# Mutational analysis of a minibinder against a turtle dUTPase-like protein

The starting design is an 86-residue helical minibinder that lies against its target mainly through its first two helices. The target is a dUTPase-like domain-containing protein from Terrapene carolina triunguis, and the sequence used may represent a single domain.

Target sequence: LPCGPATSPRPKAAPLSMHDVPAATRGSAGIDLVNQENMDITLPGEVFLMPSQIQGPLPEGMVGLVLPRSSASKQGLFVVPGVVDSDYGGVIHDQLWSHLPKQLFQGDAWAQLILVKPESICINAIF

Starting binder sequence: SARREFRHFLLILAAMMEIMPEEEALIEGLRFAEYTAEQTEEPLLKKAAEKMARKYEEVIEKGSPNAYEEIRETMKEVLKEFEASQ

This is the structural model for those sequences.
Amino acid sequence: LPCGPATSPRPKAAPLSMHDVPAATRGSAGIDLVNQENMDITLPGEVFLMPSQIQGPLPEGMVGLVLPRSSASKQGLFVVPGVVDSDYGGVIHDQLWSHLPKQLFQGDAWAQLILVKPESICINAIF
Amino acid sequence: SARREFRHFLLILAAMMEIMPEEEALIEGLRFAEYTAEQTEEPLLKKAAEKMARKYEEVIEKGSPNAYEEIRETMKEVLKEFEASQ
């Protein structure tokens, strides 16, 4: 695949529905959230929204957790953890920030989406 | 809403302890609690996040063999305090 501008415009790919995600990745295994844009973080500490390749809604009865991939923080990139409710129908975005200026590239992945049934987490024992 | 934001905060912390390796979950939990305390406009959540951050710091510093139990106990405390103020 070409990096940067190509000699002809590339058609914009539609986001994947959560129903299109392979069954092997819908359990506790994380689904990488792939950057859909190039982005320059120029203001350290500011949170930037990076669109991913995945669009809701989520499978019935599930919530999505947006968590950092291993080693993101070691590379100076931080993911604000988030919850995607099952009825959210938009493109899932990562919330990204850094202490230092950083270039982010389409095709990289810094966050992962983990689908859980809320009752399978010891959260109900707390509530 | 304040209740939704509070529930999401605790859900994220609990989920990280269930899903991530312990060392990562503690570090990320502390970072998230500190972030939440700095960013939230909800006073009760700010107080809860500060209390959670202090507990995370404590268990990390002492290398507690019961870190998760201590954190879950503090989660129950902040939940009780939230519910009592409703």

On binder helix 1, Arg4 forms a salt bridge with target Asp85, while His8, Leu11, Ile12, Ala15, Met16 and Ile19 cover a largely nonpolar surface that includes target Leu65, Leu67, Pro81, Val83, Ile114 and Ile121. On helix 2, Glu28, Arg31, Phe32 and Tyr35 meet target Pro68, Phe78, Pro81 and Val80, respectively. Binder Leu10, together with Met75 and Leu79 of helix 4, reaches the target's C-terminal Ile126 and Phe127.

All structures and all effects on binding described here come from computational prediction, not from measurement. Each step mutates the parent, meaning the highest-ranking design at that point, and is compared with it.

1. E18R ranks level with the parent, here the starting design, and is not kept. On binder helix 1, Glu18 only grazes target Ile121 and Cys122, and arginine is similarly marginal beside Ser120 and Ile121. Indifference to a charge reversal suggests that this peripheral side chain contributes little.

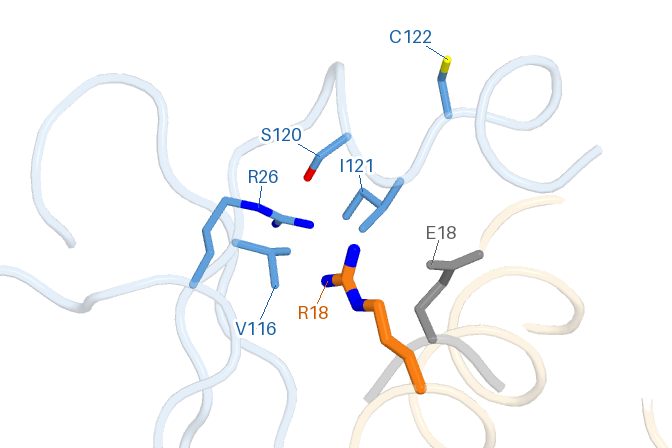
Binder mutation E18R near target Ser120, Ile121 and Cys122, with the old side chain in gray, the new one in orange and target residues in blue. In every panel, a dashed line is a polar contact in that particular model; only those that persist from model to model count as bonds in the text.

2. R4G+L10V+F32M+M75W is predicted to bind far more weakly and is discarded. Glycine at binder position 4 removes the salt bridge with target Asp85 and is also a poor helix former. Val10, Met32 and Trp75 keep their predecessors' partners, target Phe127, Pro81 and Ile126, and binder Tyr35 gains contact with target Trp97. The lost ion pair and the lost aromatic ring at position 32 are both plausible causes, but their effects cannot be separated.

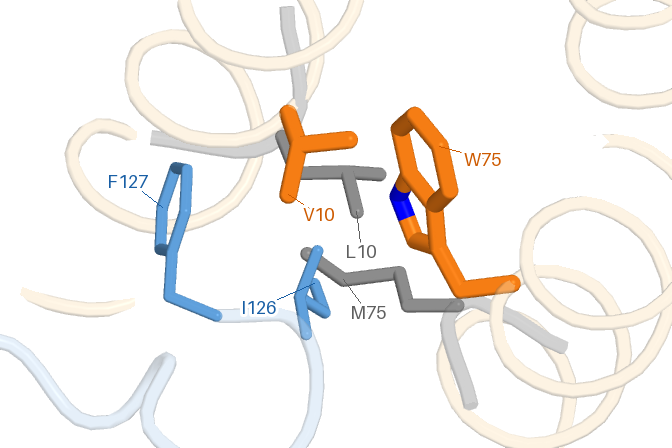
Binder mutations L10V and M75W beside target Ile126 and Phe127.

3. H8D ranks better and becomes the new parent. The aspartate on binder helix 1 rests against target Val83, as the histidine did, so the contacts do not account for the gain. Simple charge complementarity is an unlikely explanation, since target Asp85 is nearby. One possibility is that the aspartate steadies the binder's own Arg4, a helical turn away.

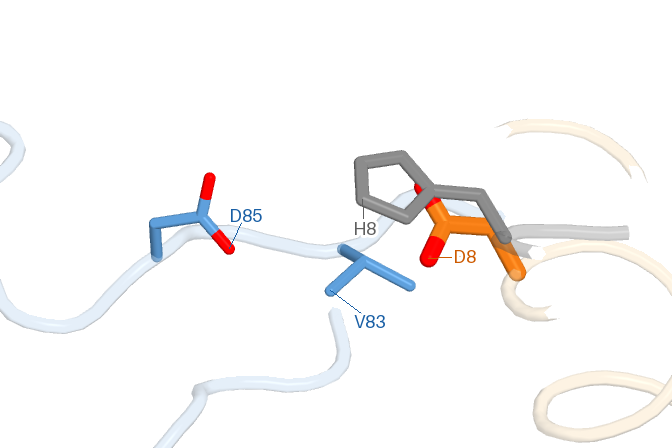
Binder mutation H8D with target Val83 and Asp85.

4. L11M leaves predicted binding essentially unchanged, and leucine stays. In this parent, Leu11 of helix 1 leans on target Leu65, whereas methionine reaches Val83 and Ile121. Exchanging one set of nonpolar neighbours for another appears to be an even trade, as expected of a patch that accepts more than one hydrophobic shape.

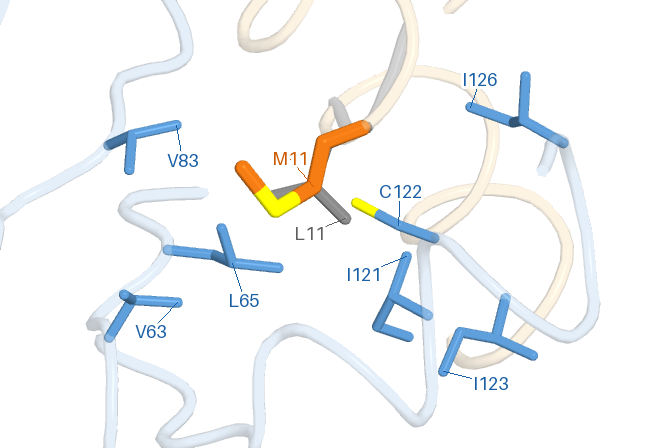
Binder mutation L11M among target Leu65, Val83 and Ile121.

5. F32Q ranks far lower than the parent and is rejected. Glutamine on binder helix 2 still meets target Pro81, but it presents a polar amide where there was an aromatic face. Proline rings stack favourably against aromatic side chains, and losing that interaction probably explains much of the drop. Elsewhere, binder Leu10 loses contact with target Ile126.

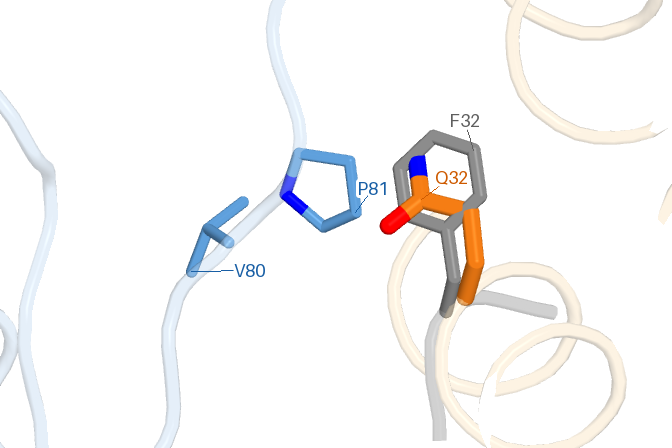
Binder mutation F32Q next to target Val80 and Pro81.

6. R4E+E28K is predicted to impair binding and is not retained. Glutamate at binder position 4 gives up the salt bridge and brings a like charge toward target Asp85. Lys28 lies against target Pro68 as the glutamate did, while binder Met16 loses target Pro81. Both variants lacking Arg4 rank lower, which is consistent with a useful ion pair, although neither tests it alone.

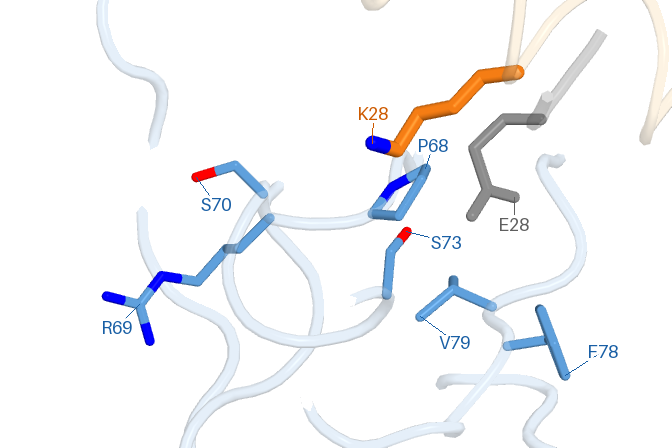
Binder mutation E28K near target Pro68, Arg69, Ser70 and Ser73.

7. R31E ranks worse, so the parent stands. Both side chains at this helix 2 position contact target Phe78, but arginine can offer the ring a long aliphatic stem and a flat cationic group. The shorter, anionic glutamate is presumably a poorer match for an aromatic face. A new hydrogen bond from binder Glu24 to target Ser70 does not make up the difference.

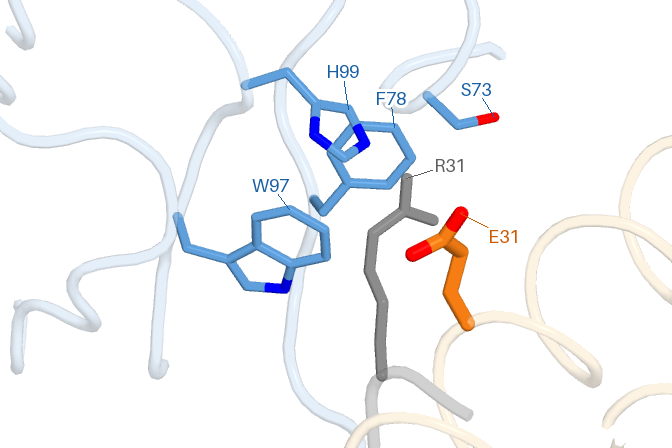
Binder mutation R31E with target Ser73, Phe78 and Trp97.

8. E83D makes no appreciable difference to the ranking and is set aside. Glu83 on binder helix 4 just brushes target Ile126, and the shorter aspartate has no persistent partner. Binder Leu79 moves from target Ile126 to Phe127, and binder Arg7 loses its contact with Phe127. Contacts with the target's tail thus seem able to rearrange at little cost.

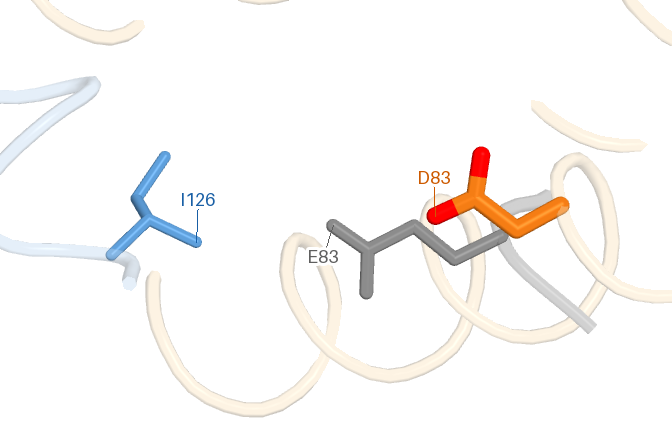
Binder mutation E83D near target Ile126.

9. I12H+Y35F is predicted to impair binding severely and is dropped. Binder Ile12 sits over target Pro81, Gly82 and Val83. Histidine keeps the first two, extends to Leu65 and Leu67, and hydrogen bonds to the Gly82 backbone, while binder Phe35 adds target Phe78 to its Val80 contact. The binder also shifts on the target, with its Arg31 gaining target Ser73 and its Arg7 losing Phe127. A polar ring may fit poorly in this nonpolar site despite the added contacts, though the missing tyrosine hydroxyl could also matter.

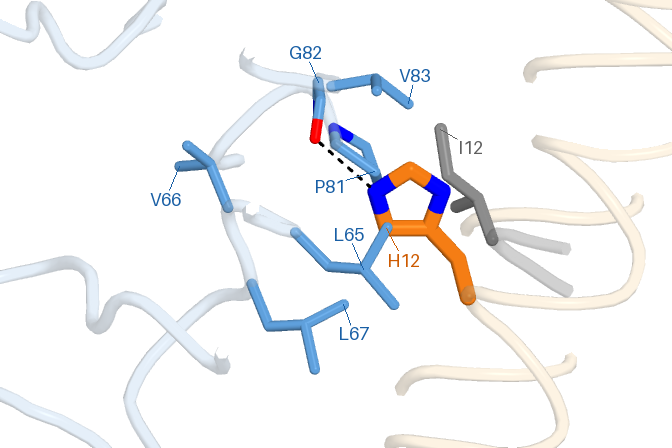
Binder mutation I12H among target Leu65, Leu67, Pro81, Gly82 and Val83.

10. I27E+L44A ranks higher and replaces the parent, carrying H8D with it. Neither binder position, on helices 2 and 3 respectively, makes lasting contact with the target before or after mutation. Binder Glu24 gains a hydrogen bond to target Ser70, and binder Leu79 loses target Ile126. The benefit is presumably indirect, perhaps through how the helices settle together. The hydrogen bond is not a sufficient explanation, as it also appears in the lower-ranking variant of step 7.

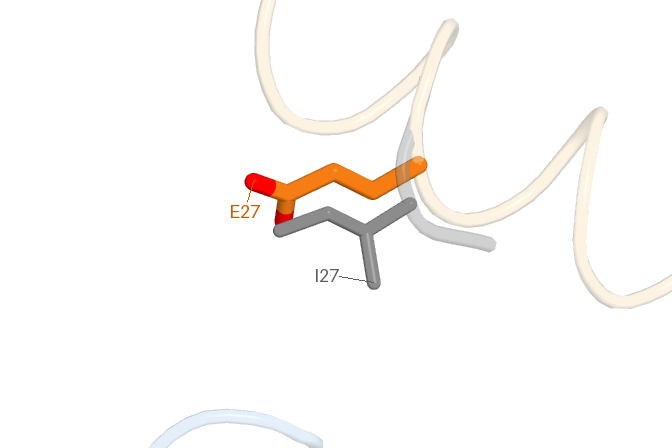
Binder mutation I27E, with no target residue near enough to be shown.

11. E24M+R31Q+F32L+R72S is predicted to bind more weakly and is not adopted. Binder Met24 still touches target Ser70 but cannot reproduce the glutamate's hydrogen bonds to Ser70 and the Ser71 backbone. Gln31 and Leu32 remain on target Phe78 and Pro81, without the charge and the aromatic ring of their predecessors. Ser72 gives up a faint contact with target Ala125, and binder Met16 loses Pro81. The result agrees with steps 5 and 7, but no one mutation can be held responsible.

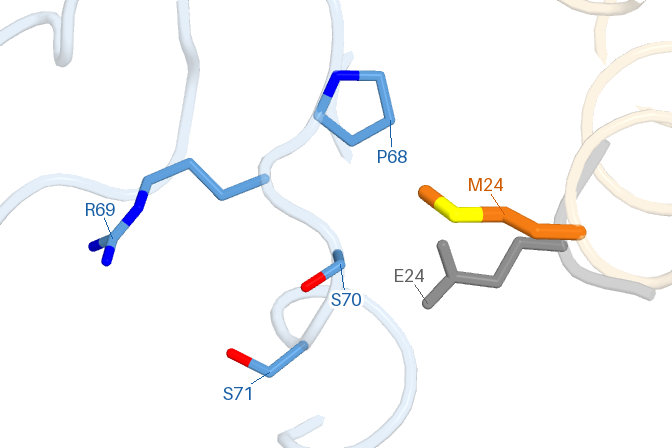
Binder mutation E24M beside target Pro68, Arg69, Ser70 and Ser71.

12. A14M+E28F ranks much worse, and the parent is retained. Binder Ala14 on helix 1 scarcely reaches target Ile121, whereas methionine spreads across Ile121, Cys122, Ile123 and Ile126. Phe28 adds target Ser73 to the existing Pro68 contact, and binder Glu24 loses its hydrogen bond to Ser70. An aromatic ring may disturb this serine-rich part of the target, or the methionine may crowd the C-terminal segment.

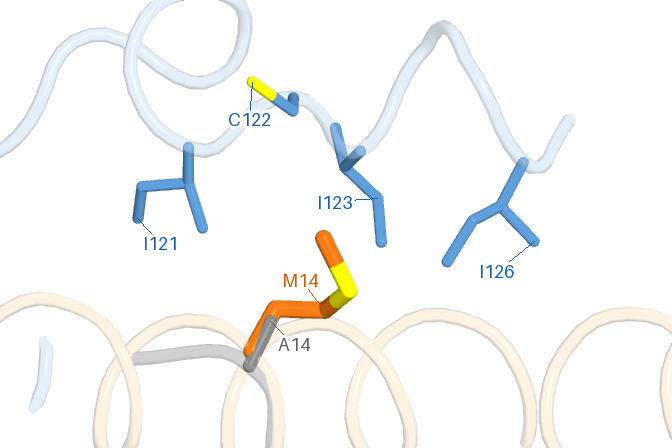
Binder mutation A14M against target Ile121, Cys122, Ile123 and Ile126.

13. A14I+K76F is predicted to bind about as tightly as the parent and is not carried forward. Binder Ile14 engages target Ile121, Ala125 and Ile126, while Phe76 on helix 4 stays as loosely associated with Ile126 as the lysine was. Position 14 can evidently hold more than alanine, so bulk there is unlikely to be the whole explanation for step 12, but filling the space brings no apparent reward.

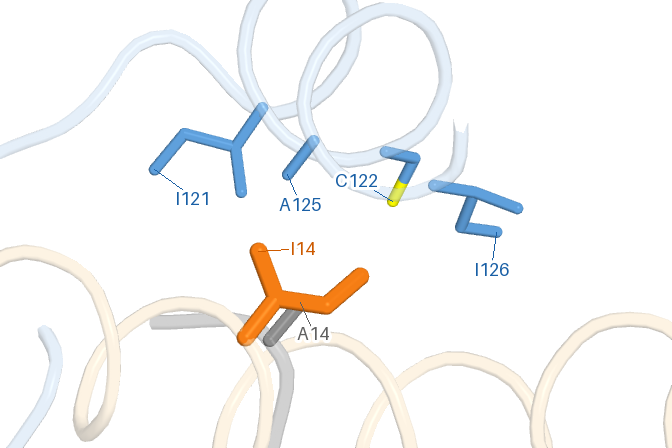
Binder mutation A14I near target Ile121, Ala125 and Ile126.

14. E18R, now made in the parent from step 10, again has no clear effect on rank and is left out. Neither glutamate nor arginine holds a contact with the target in this background, although binder Lys76 gains one with target Phe127. The agreement with step 1 suggests that the sign of the charge at position 18 matters little.

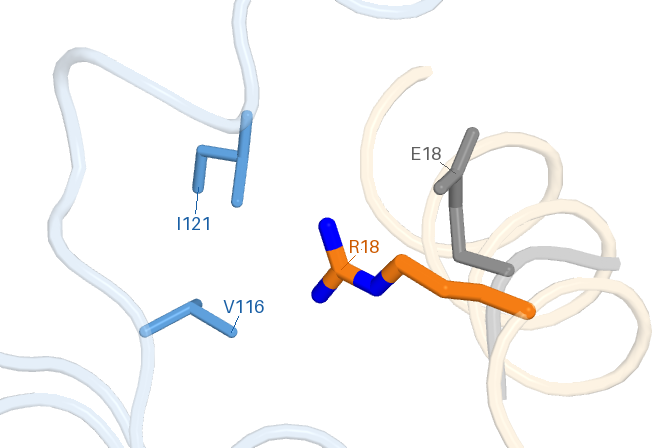
Binder mutation E18R with target Val116 and Ile121.

15. I12W+A15V ranks far below the parent and is rejected. The variant cannot be placed on the target with confidence, so its contacts are unknown. In the parent, binder Ile12 fits against target Pro81, Gly82 and Val83, and Ala15 lightly contacts Leu65 and Ile121. Enlarging both residues on the same face of helix 1 may prevent the helix from seating, though either mutation could be the main cause.

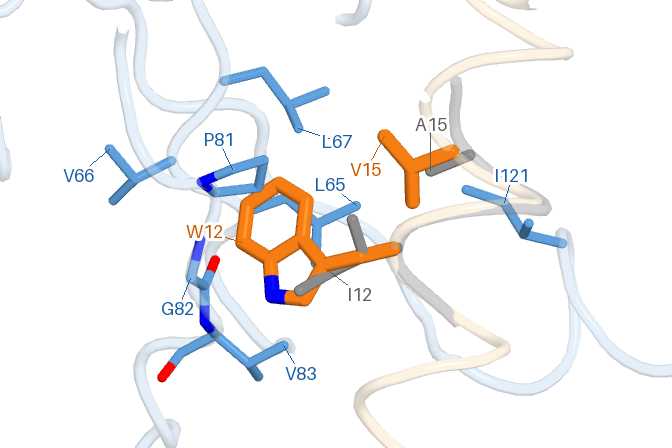
Binder mutations I12W and A15V, superimposed on the parent's pose, with target Leu65, Pro81, Gly82, Val83 and Ile121.

16. L10M+M20F+K76P+L79A is predicted to improve binding and is kept. In the loop after binder helix 1, Phe20 covers target Leu67 as well as the Pro68 that methionine reached. Met10 preserves the contact with target Ile126. On helix 4, Pro76 settles against target Ala125, while Ala79 gives up Phe127 and only skims Ile126. Binder Glu18 gains target Ile121, and Glu24 loses its hydrogen bond to Ser70. An aromatic ring on a leucine and proline surface is a chemically reasonable source of the gain, but the credit belongs to the combination.

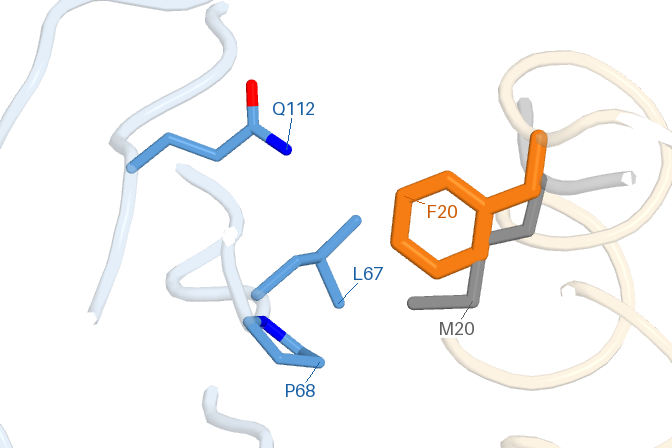
Binder mutation M20F beside target Leu67, Pro68 and Gln112.

The design from step 16 is the best overall. It carries H8D+L10M+M20F+I27E+L44A+K76P+L79A, ranks far higher than the starting design, and has a confidently predicted interface.

Final binder sequence: SARREFRDFMLILAAMMEIFPEEEALEEGLRFAEYTAEQTEEPALKKAAEKMARKYEEVIEKGSPNAYEEIRETMPEVAKEFEASQ

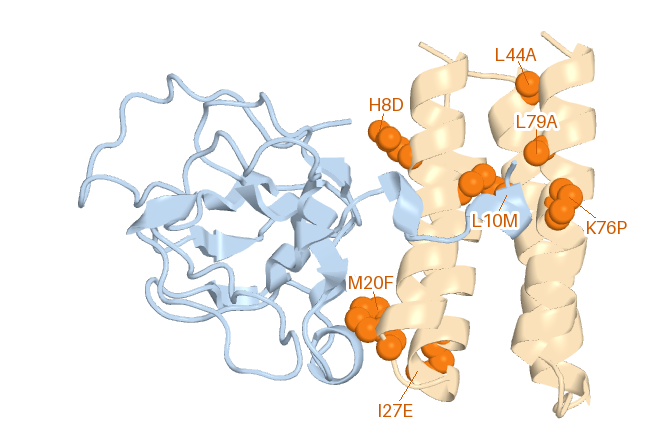
The whole final complex, with the target in pale blue, the binder in pale orange and side chains that differ from the start as orange spheres.

For this target, the predictions favor a binder that covers the nonpolar surface around target Leu67, Pro68 and Pro81 to Val83 with closely fitting side chains. The clearest requirements are on binder helix 2, which needs an aromatic residue at position 32 against target Pro81 and prefers arginine at position 31 against Phe78. On helix 1, aspartate is favored over histidine at position 8, and leucine or methionine serves at position 11. Evidence from combined mutations also supports keeping binder Arg4 opposite target Asp85, an aliphatic Ile12 and a small Ala15 in the middle of the interface, Glu28 beside target Pro68 and Ser73, and Phe20 over target Leu67 and Pro68.

The predictions argue against a polar residue at binder position 32, an acidic one at position 31 and, less certainly, rings at positions 12 and 28 or the loss of Arg4. Binder positions 18 and 83 tolerate the changes tried, and extra hydrophobic contact from position 14 to the target's C-terminal segment shows no predicted benefit.